Biochemist: The target is a green plant protein containing an Sm domain. Where does our antibody Fv sit on it?

Target: MSGDAASAQPTGSAKTPNDFLKSIKGRPVVVKLNSGVDYRGILACLDGYMNIAMEQTEEYVNGQLKNKYGDAFIRGNNVLYISTTKMTLGD

Starting Fv: VH: EVQLVQSGAEVKKPGESLKISCRGSGYTDDFNIDGWVRQMPGKGLEWMGIILPSFGYARYSPSFQGQVTISADKSINTAYLQWSSLKASDTAMYYCARLEPGDNNIFAYLAYWGQGTLVTVSS VL: DIQMTQSPSSLSASVGDRVTITCRASQSINDNLNWYQQKPGKTPKLLIYAASNLESGVPSRFSGSGSGTDFTLTISSLQPEDFATYYCQQSFTPFHRSFGQGTKVEIK

Modelled complex:
Amino acid sequence: MSGDAASAQPTGSAKTPNDFLKSIKGRPVVVKLNSGVDYRGILACLDGYMNIAMEQTEEYVNGQLKNKYGDAFIRGNNVLYISTTKMTLGD
Amino acid sequence: EVQLVQSGAEVKKPGESLKISCRGSGYTDDFNIDGWVRQMPGKGLEWMGIILPSFGYARYSPSFQGQVTISADKSINTAYLQWSSLKASDTAMYYCARLEPGDNNIFAYLAYWGQGTLVTVSS
Amino acid sequence: DIQMTQSPSSLSASVGDRVTITCRASQSINDNLNWYQQKPGKTPKLLIYAASNLESGVPSRFSGSGSGTDFTLTISSLQPEDFATYYCQQSFTPFHRSFGQGTKVEIK
Repeated sequence: MSGDAASAQPTGSAKTPNDFLKSIKGRPVVVKLNSGVDYRGILACLDGYMNIAMEQTEEYVNGQLKNKYGDAFIRGNNVLYISTTKMTLGD
Repeated sequence: EVQLVQSGAEVKKPGESLKISCRGSGYTDDFNIDGWVRQMPGKGLEWMGIILPSFGYARYSPSFQGQVTISADKSINTAYLQWSSLKASDTAMYYCARLEPGDNNIFAYLAYWGQGTLVTVSS
Repeated sequence: DIQMTQSPSSLSASVGDRVTITCRASQSINDNLNWYQQKPGKTPKLLIYAASNLESGVPSRFSGSGSGTDFTLTISSLQPEDFATYYCQQSFTPFHRSFGQGTKVEIK
């Protein structure tokens, strides 16, 4: 899935967190929680408080797949960062 | 405390359109998730779908996909359920419910419920 | 879709009885199960969330247990106000939740 990064790459024009958020909607992302848990899936919806709706979501703990979900909701106050192959948001 | 007030009971004929509302008050968290639940006469609770009003992002139970439209107006803290063409089988009580943001993972529960809107569709 | 099956569909019991209602999921939902009470003509009320957590204001005679696919709601000593229909609901797929068909608890 490395090809998605090229179409969403924030080169030259994606200077703000909101520009980055627009560039990654519909793409595979990793959402790292403050607890250390990772969620990997397709970003469906994200707001300015880092509240997240995801599709095809998988939960990883210490690099191990623990659960597969369909749709998932993640509270923004629990999000440490959101990343793709190109850029991390939240740090 | 959060209160959800639904629009009043409706009596309609088959083929008519309808939009019912659910207005929240008493709590203004920037992130709210509203769900809709159907209860047909004498039957159990059925999950219809959910909306995140901030983006108008809706997801539907498979049996309701394409049958109804869930929408919201964030500026007045109101969610909507609407039909373009009612059928007699749409006769039911409709509840809105607001999910509290739960613990940190993906959990949320239906902590607040509207009073229900009775929709009667008969010829 | 995750199907939720409650058992029994109905039961008759006397005040003071211990009542157990079960809910089975078609796949593992970890602890993402909620219980609701609905009295005739009334709005549903949350009793238990995350399988075993009692909602504020709910009497301690209500308890929930289980994880994975099998869950129970227990009323340790049935009271007159507990005659109602009880529903489980999975929230493992929070945008595509599903309810059990309900268990009606009637006075004997």

Structural biologist: Mostly on strands, around Y39, A44 to D47, N51 to E55 and K68 to I74, plus loop residues Y49 and R75. The structures and binding outcomes here are all model predictions, not measurements. Numbering is sequential along each chain. Antibody residues carry VH or VL, and the rest are the target's.

Biochemist: What do VH G102->Q and VH N105->V do, in CDR-H3?

Structural biologist: The glycine has no regular partner, while the asparagine brushes L33, F73 to R75, and N78. The mutant scores level with the start. Valine settles against I74, a nonpolar match with no net gain, and glutamine finds nothing.

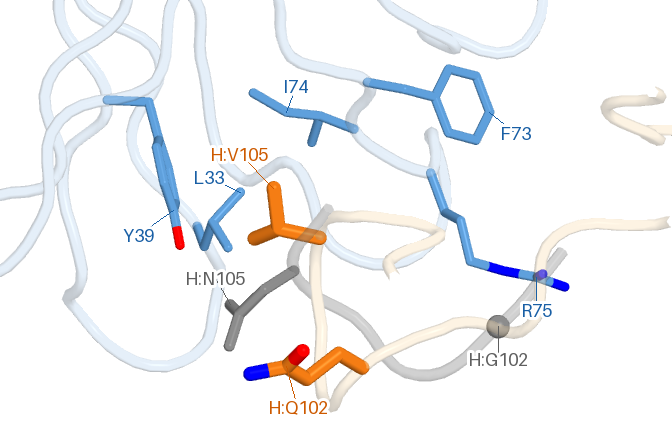
VH N105->V and VH G102->Q near Y39, F73 and I74, with old side chains gray, new ones orange and target residues blue. These views use one predicted model apiece and draw its polar contacts as dashes; only those that persist from model to model count as bonds in the text.

Biochemist: And VH F31->H with VL F95->V?

Structural biologist: Both rings touch F73; VH F31 also meets N51, and VL F95 meets D71. Predicted binding is about unchanged. Both replacements let go of F73, but VH Y57 picks it up and VH S54 hydrogen-bonds to D47, perhaps compensating.

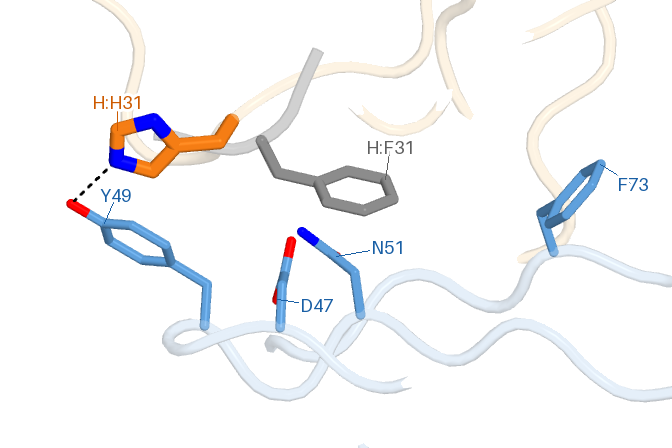
VH F31->H beside N51 and F73.

Biochemist: What about VH L52->N with VH I106->R?

Structural biologist: The leucine grazes A53, and the isoleucine nestles among Y39, Y69 and A72. This pair is predicted to impair binding. No reliable placement emerges. A charge may suit that nonpolar patch poorly, but either mutation could be responsible.

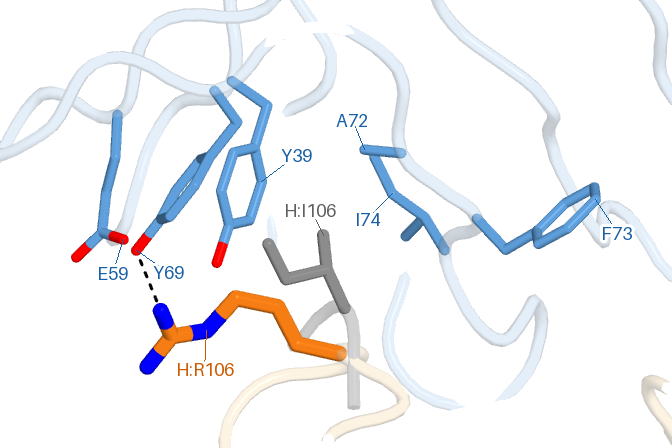
VH I106->R with Y39, Y69 and A72.

Biochemist: Suppose we make VH G102->K and VH N104->Q.

Structural biologist: Neither original residue holds the target, and the score hardly moves. Glutamine adds a backbone hydrogen bond with N78, apparently worth little, while lysine stays unengaged.

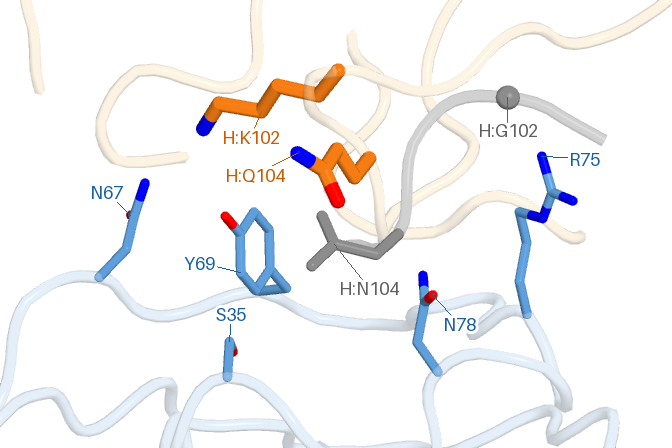
VH N104->Q and VH G102->K near R75 and N78.

Biochemist: How does VH I106->W fare alone?

Structural biologist: It replaces the isoleucine against Y39, Y69 and A72, and scores below the start. The complex becomes too uncertain to read contacts. Tryptophan is hydrophobic too, so its bulk or shape is the likely problem.

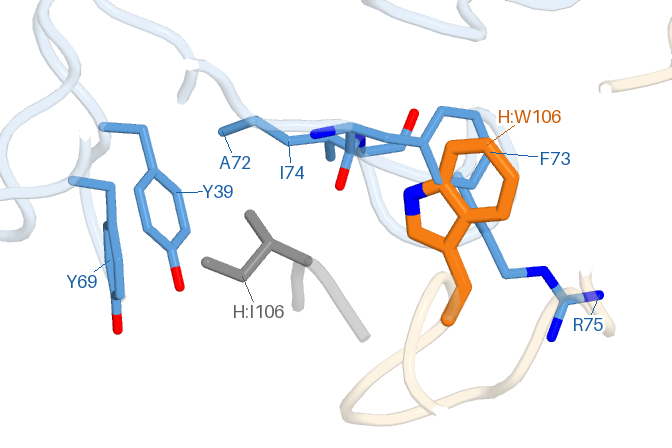
VH I106->W laid onto the earlier design's pose, near Y39, Y69 and A72.

Biochemist: And VH Y57->F, in CDR-H2?

Structural biologist: The tyrosine rests on C45. Predicted binding stays much the same. Phenylalanine keeps that contact, suggesting the hydroxyl is dispensable, and new CDR-H3 contacts with I74 and N78 bring no net benefit.

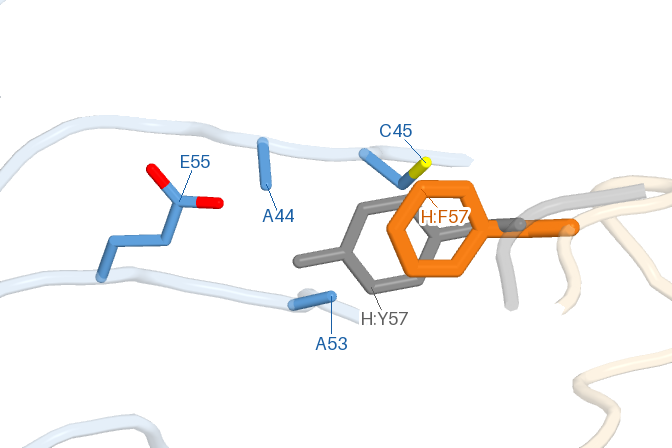
VH Y57->F beside A44 and C45.

Biochemist: What happens with VH F55->A and VH G102->L?

Structural biologist: The phenylalanine covers C45, L46 and D47; the glycine is free. The mutant scores alongside the start. Alanine only skims that stretch and leucine has no partner, but VH S54 bonds to D47, possibly offsetting the lost ring.

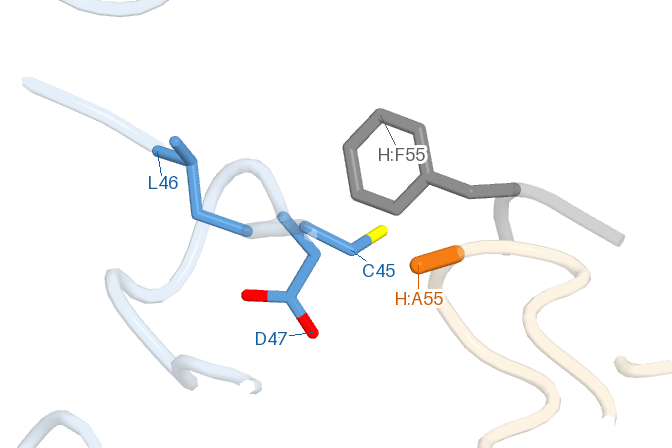
VH F55->A with C45, L46 and D47.

Biochemist: Does VH G102->P matter?

Structural biologist: That glycine makes no lasting contact, and the prediction is essentially unchanged. Proline makes none either, so the position seems tolerant even of a constrained backbone.

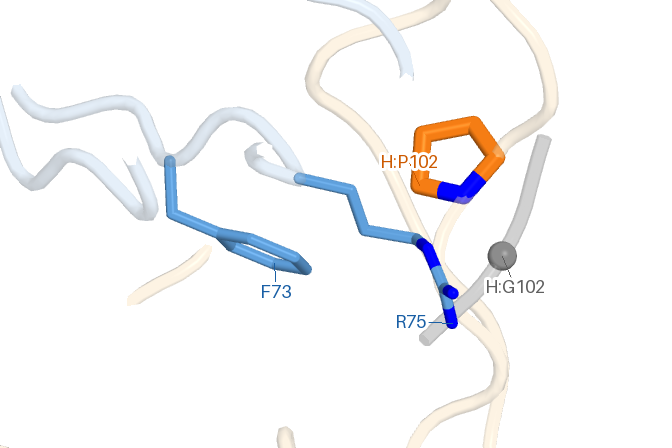
VH G102->P near F73 and R75.

Biochemist: What about VH F55->M?

Structural biologist: Again the ring over C45, L46 and D47 is replaced. This is predicted to improve binding, giving the best design so far. Methionine keeps those contacts and reaches N51 and I52, probably because a flexible chain follows the surface better. The VH S54 bond to D47 appears too, but it also appeared in mutants that gained nothing.

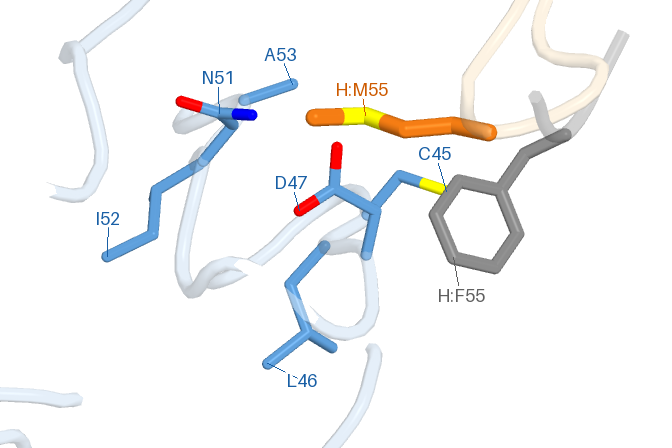
VH F55->M with C45 to D47, N51 and I52.

Biochemist: On that background, VH Y57->E with VH L99->T?

Structural biologist: The tyrosine now lies across A44, C45 and A53, and the leucine just reaches F73. The mutant scores below the best design so far, and its docking is uncertain. Glutamate may dislike a nonpolar surface near E55, though the threonine could contribute.

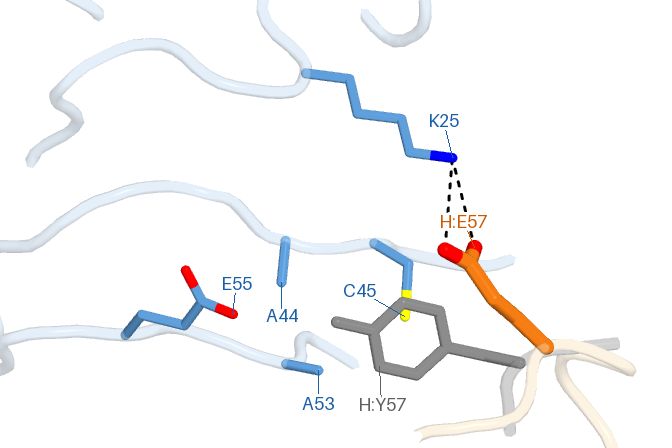
VH Y57->E near A44, C45, A53 and E55.

Biochemist: And VH F107->T with VL R97->M?

Structural biologist: The phenylalanine touches F73 and R75 and forms a backbone hydrogen bond with F73; the arginine has no target partner. The mutant scores above the best design so far, and both mutations carry forward. Neither new residue engages the target. VH M55 and VL F95 gain A53, and VH F31 trades R75 for F73, while other contacts with F73 and L33 disappear. The contacts don't clearly explain the gain.

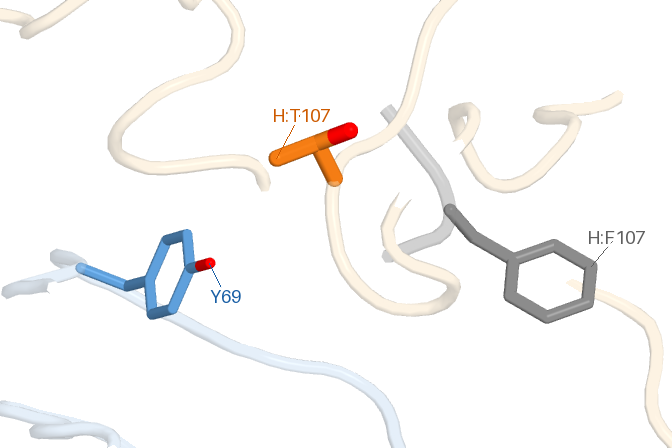
VH F107->T near Y69, with the old binder laid onto the new pose.

Biochemist: What do VH F31->Y and VH Y57->H do from there?

Structural biologist: The phenylalanine meets N51 and F73, and the tyrosine meets C45. Together the mutations are predicted to impair binding. VH Y31 keeps its partners and adds R75, but histidine leaves C45 and VH M55 loses A53. Thinner CDR-H2 packing is a plausible cause, though neither mutation is isolated.

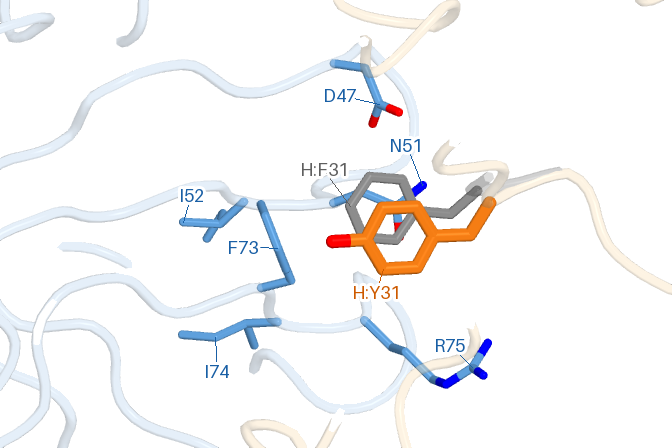
VH F31->Y with N51, F73 and R75.

Biochemist: How about VH L99->R with VH I106->S?

Structural biologist: The leucine grazes F73, and the isoleucine sits against Y39, Y69 and A72. This mutant scores far below the best design so far. Serine loses that patch, and arginine only grazes F73. The Fv moves, breaking the VH D29 salt bridge to R75 and the hold of VH F31 on N51 and F73. Losing a hydrophobic anchor could explain it, as could the added charge.

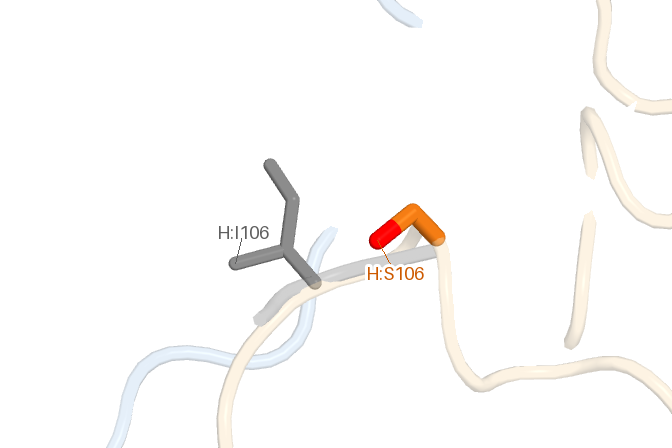
VH I106->S, with the old binder laid onto the new pose and no target residue close enough to draw.

Biochemist: And VH D29->K with VH L52->K?

Structural biologist: The aspartate pairs with R75, and the leucine leans on F73. The prediction is for impaired binding. The salt bridge goes, VH K52 scarcely reaches F73, and VH M55 loses A53. Lysine probably suits neither a positive partner nor this nonpolar contact, but their shares can't be separated.

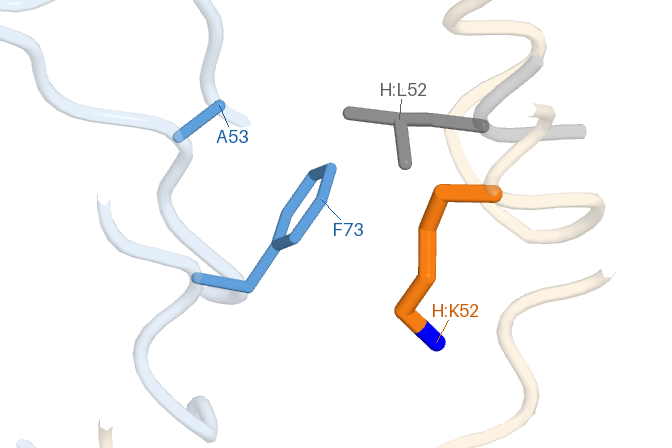
VH L52->K beside A53 and F73.

Biochemist: What about VH Y57->F with VH P101->I?

Structural biologist: The tyrosine rests on C45, and the proline brushes R75. The pair is predicted to improve binding, so both are kept. Phenylalanine spans A44 and C45, isoleucine presses against F73, and VH N105 hydrogen-bonds to Y39, which VH I106 releases. Added nonpolar contact probably helps. VH Y57->F alone was neutral, but on a different background, so isoleucine can't take sole credit.

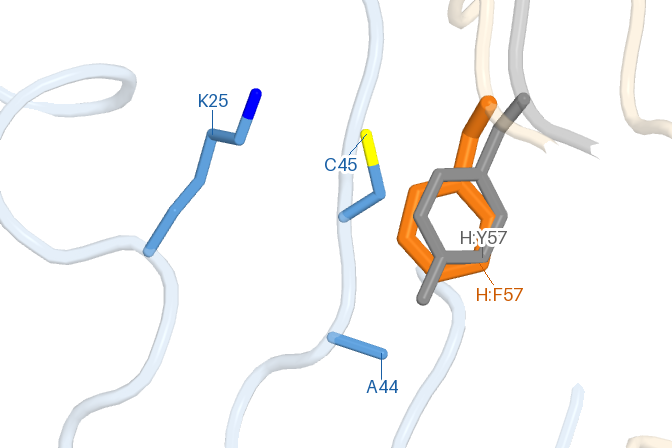
VH Y57->F with K25, A44 and C45.

Biochemist: Which design is best overall?

Structural biologist: That one, carrying VH F55->M, VH Y57->F, VH P101->I, VH F107->T and VL R97->M. It scores far above the start, with moderate confidence in its predicted interface.

Final Fv: VH: EVQLVQSGAEVKKPGESLKISCRGSGYTDDFNIDGWVRQMPGKGLEWMGIILPSMGFARYSPSFQGQVTISADKSINTAYLQWSSLKASDTAMYYCARLEIGDNNITAYLAYWGQGTLVTVSS VL: DIQMTQSPSSLSASVGDRVTITCRASQSINDNLNWYQQKPGKTPKLLIYAASNLESGVPSRFSGSGSGTDFTLTISSLQPEDFATYYCQQSFTPFHMSFGQGTKVEIK

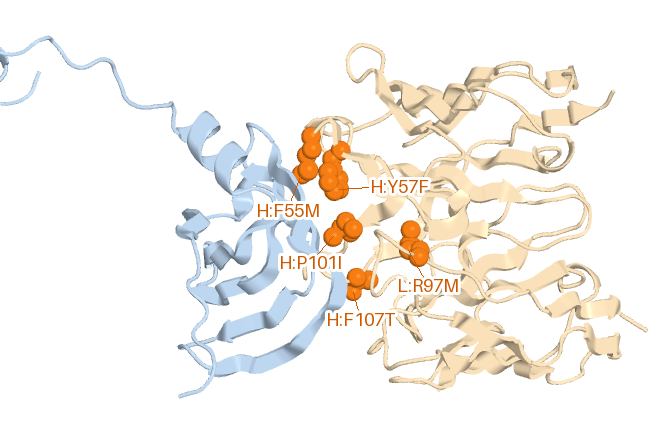
The final complex, target pale blue and binder pale orange, with side chains changed from the start as orange spheres.

Biochemist: So what does this target want?

Structural biologist: The predictions favor nonpolar cover on its strands: flexible methionine at VH 55 along C45 to D47 and N51 to A53, phenylalanine at VH 57 over A44 and C45, and isoleucine at VH 106 against Y69 and A72. F73 is a hub, surrounded by VH F31, VH I33, VH L52, VH I101, VL P94 and VL F95. Polar partners complete the interface: VH D29 with R75, VH R59 with E55, VH S54 with D47, and VH N105 with Y39. VH 102 tolerates varied side chains.

The predictions disfavor tryptophan at VH 106. From paired mutations, and so less certainly, they also argue against arginine or serine there, polar replacements at VH 52, VH 57 and VH 99, and a positive charge at VH 29.